# Side-chain substitutions in a minibinder against a DNA methyltransferase

The target was methylated-DNA--protein-cysteine methyltransferase from the Terrabacteria group.

Target sequence: MDNFFHRVYKIVAKIPKGKVATYGQIASILGHPKGARTVGWAMQSAPSHLNLPCHRVVNRLGEMAPEHIFGDKRYQQALLEIEGVTFKEDGCIDMKKHQWIMDDEEFL

Starting binder sequence: SEEAEARAEMAELREAINALVAIRRNIRENDGSEEGRAHARRISRLIKEIKSILRELAEKYDDPEAEPELNQ

The predicted pose of the binder on its target:
């Protein structure tokens, strides 16, 4: 169980309520700093039985995932708002407040 | 080298396709809901996109005719 997709899912499972992580952040933690698109592919395919908080993964600007991952961008935003995530006037997440800081040694 | 990096990317793309195919099969076998079918269709579109990227790289490094396309 060493493929990149499984490692992405392990990191995503650890993102706390009220926090978000970016695709590039996850890719960098896993040693693939240019792998943000592959992280996105893993998110699009996340098996439902893993019950992953995929709604907590966003792009660098704090924008919602493309509709094809969650079906409706309003749904992702509503889930984040229930968890206490705040949005700036432009509709993006306040990343200074909500971006998760993960200890790099935890994934080594 | 540029060729070695491209071949590593092609291997990563093939592995991504294989992972997506396996996940899509699991969804089709275990989730007959409308949401499950829509998810499987999204994965199919993603597989197509990744195969297109892979084809372009393969044409550049395994197919001599790929270079003429770079001039278009």

All structures and outcomes here were computed predictions, and none was tested experimentally.

## The surface around target Trp41 and Phe5

Let's begin on the binder's second helix, with the paired substitutions L46A and I50Y. Leu46 lay against target Trp41 and Gln44, and Ile50 touched the same tryptophan. Carrying both changes, the binder was predicted to bind worse than the starting sequence, which remained the working design. The variant could not be placed reliably on the target. Alanine may have left a gap, or tyrosine may have crowded the tryptophan, but the two effects could not be separated.

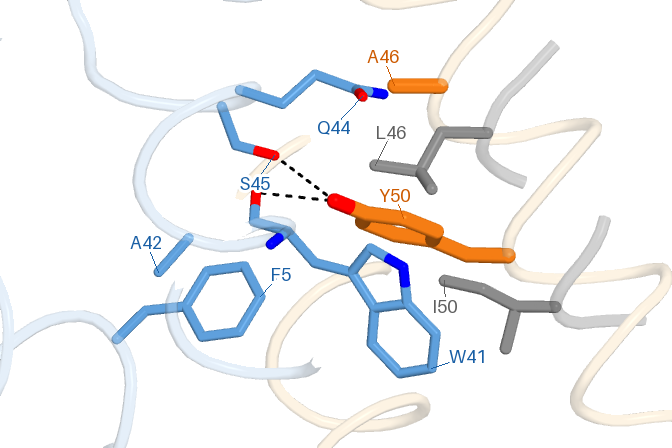
L46A and I50Y beside target Phe5, Trp41, Ala42, Gln44 and Ser45, with old side chains in gray, new ones in orange and target residues in blue. In every panel, a dashed line is a polar contact in that particular model; the text counts only contacts that most of the models share.

On the first helix, E9W came together with A19T. Glu9 formed a salt bridge with target Arg37, while Ala19 rested on target Phe5. Under this pair, the modelled interface became weaker, and neither change was kept. With no dependable arrangement to inspect, we can only suspect the loss of the charge pair, a poor fit for branched threonine, or both.

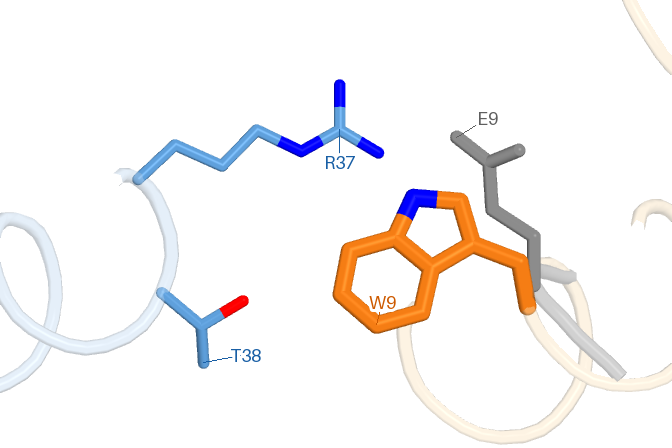
E9W near target Arg37 and Thr38, with the variant overlaid on the earlier design's pose.

Next, L20P replaced a first-helix leucine that also leaned on target Phe5. The takeaway was that predicted binding deteriorated, so the leucine stayed. The binder's position became uncertain. Proline lacks the backbone NH that a helix uses for hydrogen bonding, so it probably disturbed the helix as well as removing a hydrophobic contact.

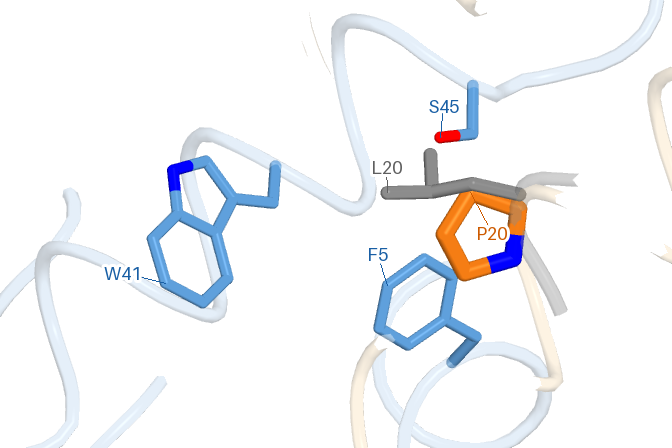
L20P with target Phe5, Trp41 and Ser45.

## The stretch around target Gln44

Another variant combined L20E, at that same Phe5 contact, with H39L on the second helix. His39 made a hydrogen bond to the backbone of target Gln44 and sat against target Ser45. This variant was predicted to bind less avidly than the working design and was set aside. No clear binding mode emerged. A charge beside an aromatic ring could have been costly, as could the lost hydrogen bond, but neither substitution was tried alone.

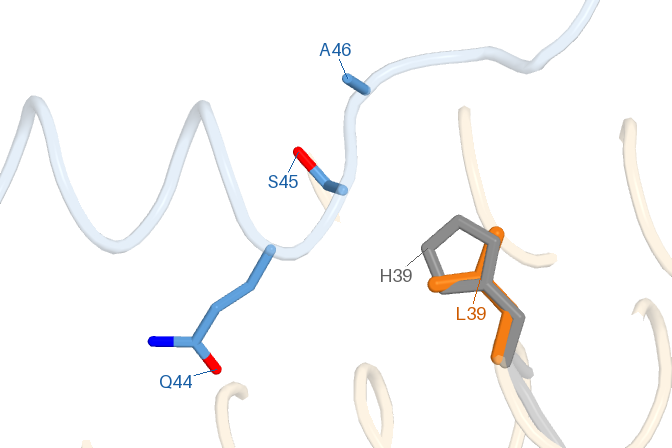
H39L near target Gln44, Ser45 and Ala46, with the variant superimposed on the earlier design's pose.

L46H then changed only the binder leucine that spanned target Trp41 and Gln44. The prediction marked it as affinity-reducing, and it was dropped. Its contacts could not be established. Histidine is flatter and more polar than leucine, and presumably made a poorer cover for the tryptophan ring.

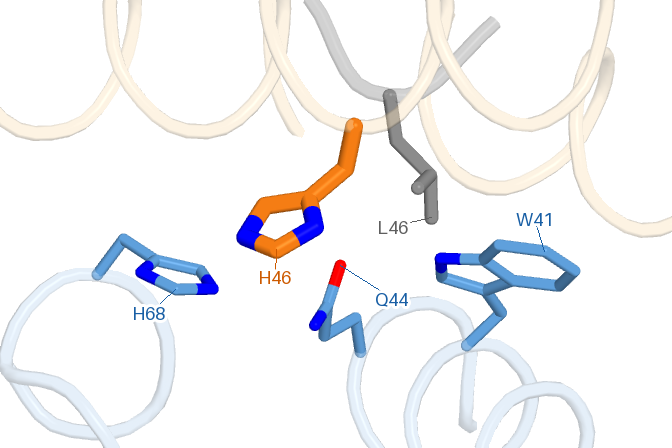
L46H alongside target Trp41, Gln44 and His68.

About a turn back along the second helix, R42L replaced an arginine that only grazed target His68 and Ile69. Carrying R42L, the binder was predicted to bind far better, and this became the working design. Leu42 settled against target Gln44. Although glutamine has a polar tip, its methylene groups offer a surface for nonpolar packing. A compact, helix-friendly leucine may have used that surface better than a long, charged arginine could.

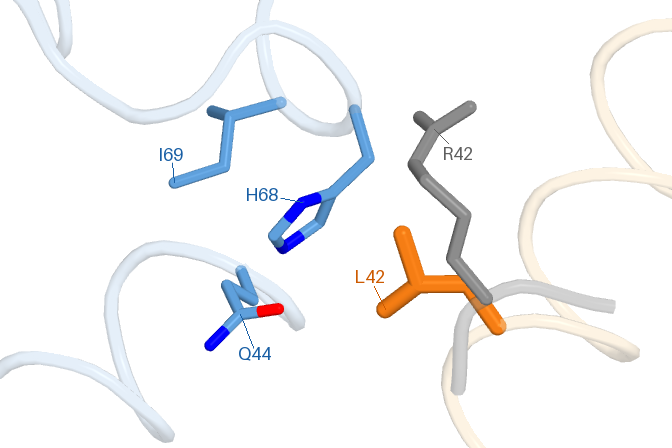
R42L with target Gln44, His68 and Ile69.

On that background came H39F, at the histidine that bonded to the backbone of target Gln44 and touched Ser45. Under H39F, the computed interface became far weaker, so His39 was retained. There was no trustworthy placement for this variant. Phenylalanine kept a ring at the position but could not supply the hydrogen bond, which suggested that the bond mattered, although the extra bulk might also have hurt.

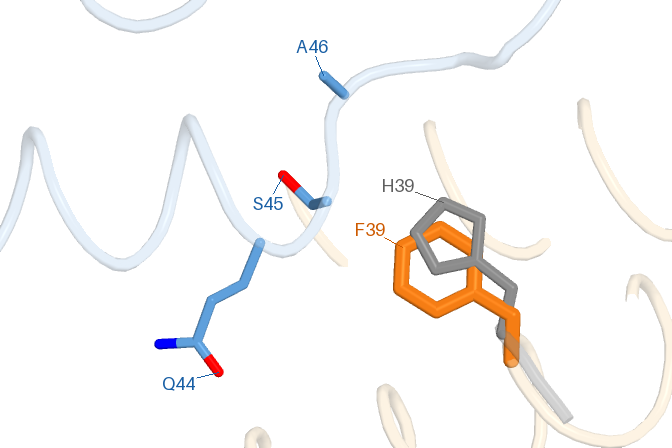
H39F beside target Gln44, Ser45 and Ala46, with the variant laid over the earlier design's pose.

## The two helices at target Trp41

I50A trimmed the second-helix isoleucine that touched target Trp41 down to a methyl side chain. Here the takeaway was that predicted binding improved, and I50A joined R42L in the working design. Ala50 still reached Trp41, and binder Glu49 now lay against that ring too. Binder Ile23 also regained a contact with target Phe5 seen in the starting design. A smaller residue plausibly let the helices seat more closely on the target.

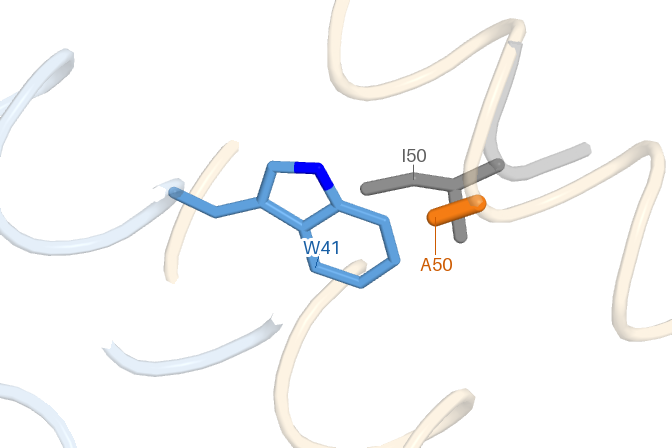
I50A next to target Trp41.

The first helix met target Trp41 through Leu13, the site of L13R. This variant was expected to bind far less avidly than the working design and went no further. It had no well-defined position on the target. Arginine can stack on tryptophan, but here it probably brought a hard-to-bury charge into a space suited to leucine.

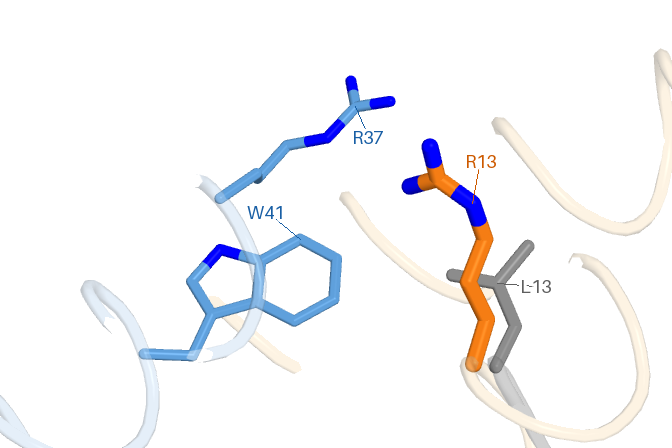
L13R near target Arg37 and Trp41, with the variant overlaid on the earlier design's pose.

## The rim of the interface

E15H altered a first-helix glutamate that just brushed target Asn3 and Phe4. It was classed as affinity-neutral in the prediction and was not adopted. His15 found no lasting partner on the target, which may be why the change mattered so little. Elsewhere, binder Glu49 gained a hydrogen bond to target Trp41, without evident benefit.

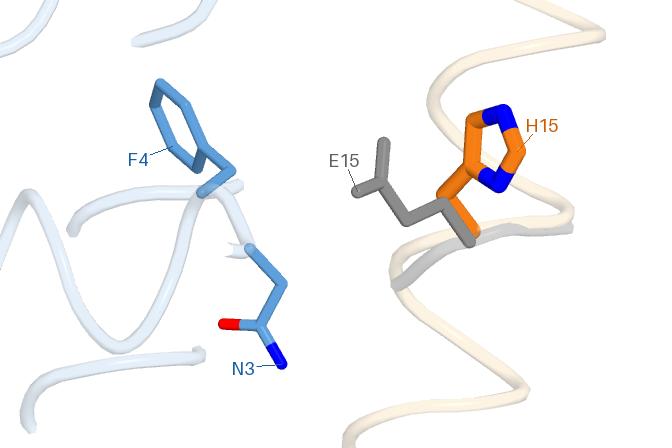
E15H with target Asn3 and Phe4.

On the second helix, R45S shortened an arginine that had no consistent contact with the target. Carrying R45S, the binder was predicted to bind like the working design, which stayed as it was. Serine did not engage the target either, so this position probably faced mostly solvent. The hydrogen bond from binder Glu49 to target Trp41 appeared again, still with no net gain.

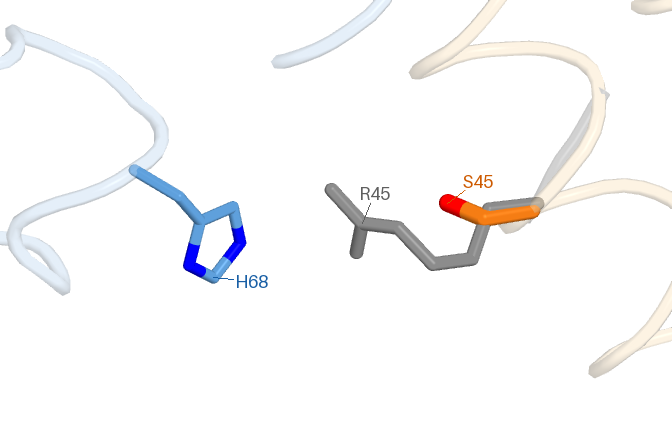
R45S shown with target His68.

Back at binder Glu15, with its glancing approach to target Asn3 and Phe4, E15D kept the charge and removed one methylene group. Under this substitution, the modelled interface became neither stronger nor weaker, and the variant was not taken forward. Asp15 made no persistent target contact, so one loosely engaged acid seemed simply to have replaced another.

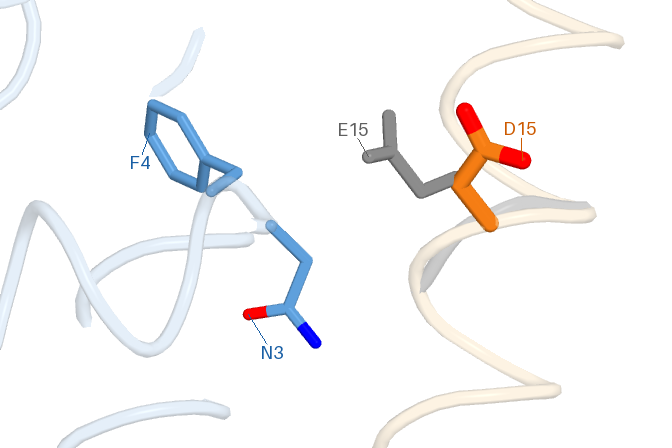
E15D beside target Asn3 and Phe4.

E15Q did the converse, keeping the length of that glutamate near target Asn3 and Phe4 while removing its charge. The takeaway was that predicted binding held steady, and the working design was unchanged. Gln15 had no stable hold on the target. In this background, neither charge nor length appeared to count for much among the residues tried.

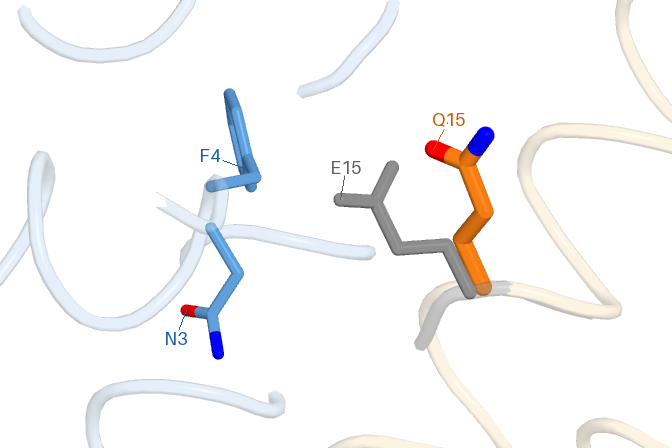
E15Q near target Asn3 and Phe4.

## From target Trp41 across to Phe4 and His32

A50L put a larger hydrophobic residue where the binder's alanine met target Trp41. The variant was expected to bind far less avidly than the working design, so Ala50 remained. No reliable complex was obtained, but crowding was a reasonable inference. Alanine had now outperformed both isoleucine and leucine, and the earlier tyrosine variant fitted that trend, though it carried a second change.

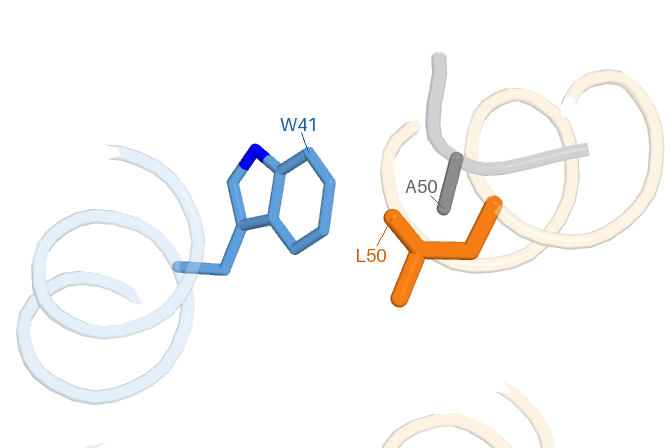
A50L next to target Trp41.

E12L and E15D then arrived together on the first helix. Glu12 lay against target His32 and hydrogen-bonded to it, while Glu15 only skimmed target Asn3 and Phe4. The prediction marked the pair as affinity-enhancing, and both entered the working design.

Leu12 nestled among target Phe4, His32 and Thr38. Asp15 now touched target Asn3 and formed a hydrogen bond with the backbone of Phe4. Meanwhile, binder Ala16 lost contact with target Trp41, and binder Ile23 with target Ser45, suggesting a small shift in seating. Recall that E15D alone had made no real difference. That pointed to the leucine's broader nonpolar contact, but whether it needed the aspartate's help remained open, because E12L was never tried alone.

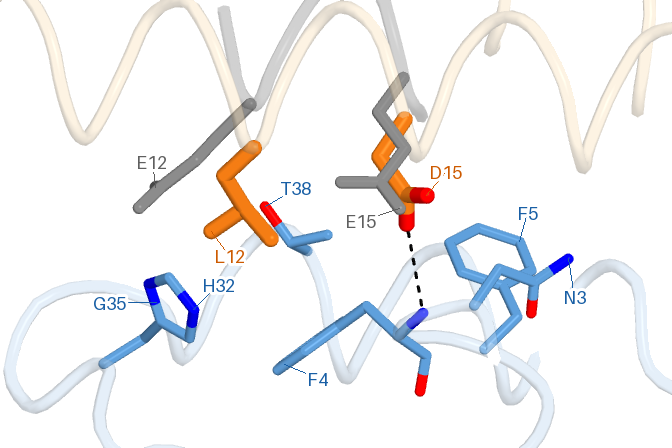
E12L and E15D among target Asn3, Phe4, Phe5, His32, Gly35 and Thr38.

L46I moved the branch point of the binder side chain that rested on target Trp41 and Gln44. Carrying L46I, the binder was predicted to bind like the working design, and Leu46 was kept. Ile46 touched the same two target residues. Taken with the histidine result, this suggested that aliphatic character mattered more here than exact shape.

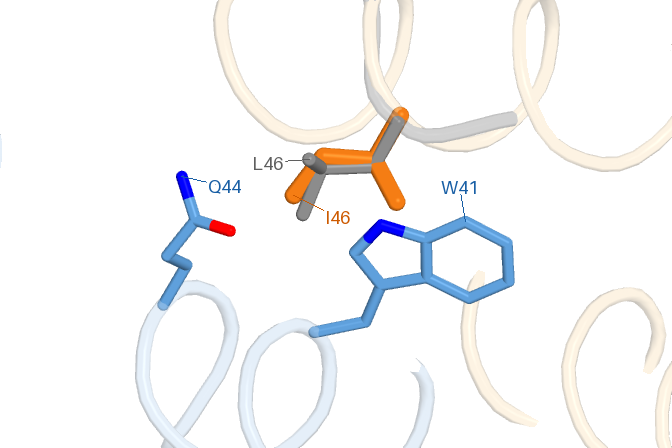
L46I with target Trp41 and Gln44.

## The interface as a whole

The best design overall carried E12L, E15D, R42L and I50A. It was predicted to bind far better than the starting design, and its interface was modelled with confidence.

Final binder sequence: SEEAEARAEMALLRDAINALVAIRRNIRENDGSEEGRAHARLISRLIKEAKSILRELAEKYDDPEAEPELNQ

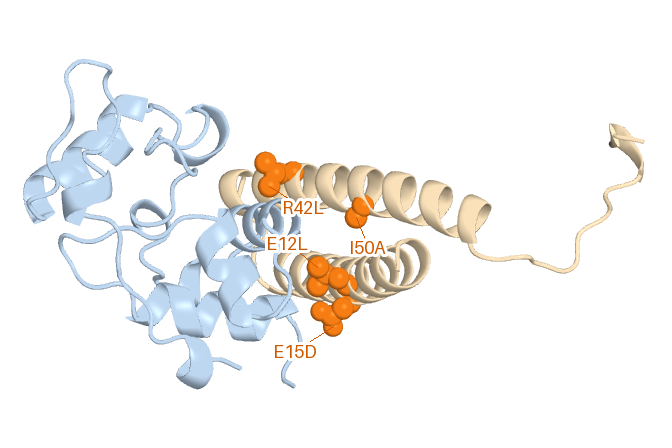
The whole final complex, with the target in pale blue, the binder in pale orange and side chains that differ from the start as orange spheres.

So what did this target want from a binder? The predictions favored well-fitted nonpolar cover for two target rings, Trp41 and Phe5. Around Trp41, that meant leucine at binder position 13, leucine or isoleucine at 46, and a small alanine at 50, with Glu49 and Ile53 alongside. Against Phe5, the binder presented Ala16, Ala19, Leu20 and Ile23 along its first helix.

Beside that core, the predictions favored binder His39, which could hydrogen-bond to the backbone of target Gln44 and shared target Ser45 with binder Ile43. They strongly preferred leucine to arginine at binder position 42, although its contact with Gln44 was not among those seen in the final complex, so that packing may not be the whole explanation. Near target Phe4, they favored binder Leu12 paired with Asp15. The final interface also included a salt bridge from binder Glu5 to target Lys34, whose contribution was never probed.

Single changes at binder positions 15 and 45 left predicted binding about where it was. What the predictions advised against was bulk at 50, arginine at 13, histidine at 46, proline at 20, and a side chain unable to hydrogen-bond at 39.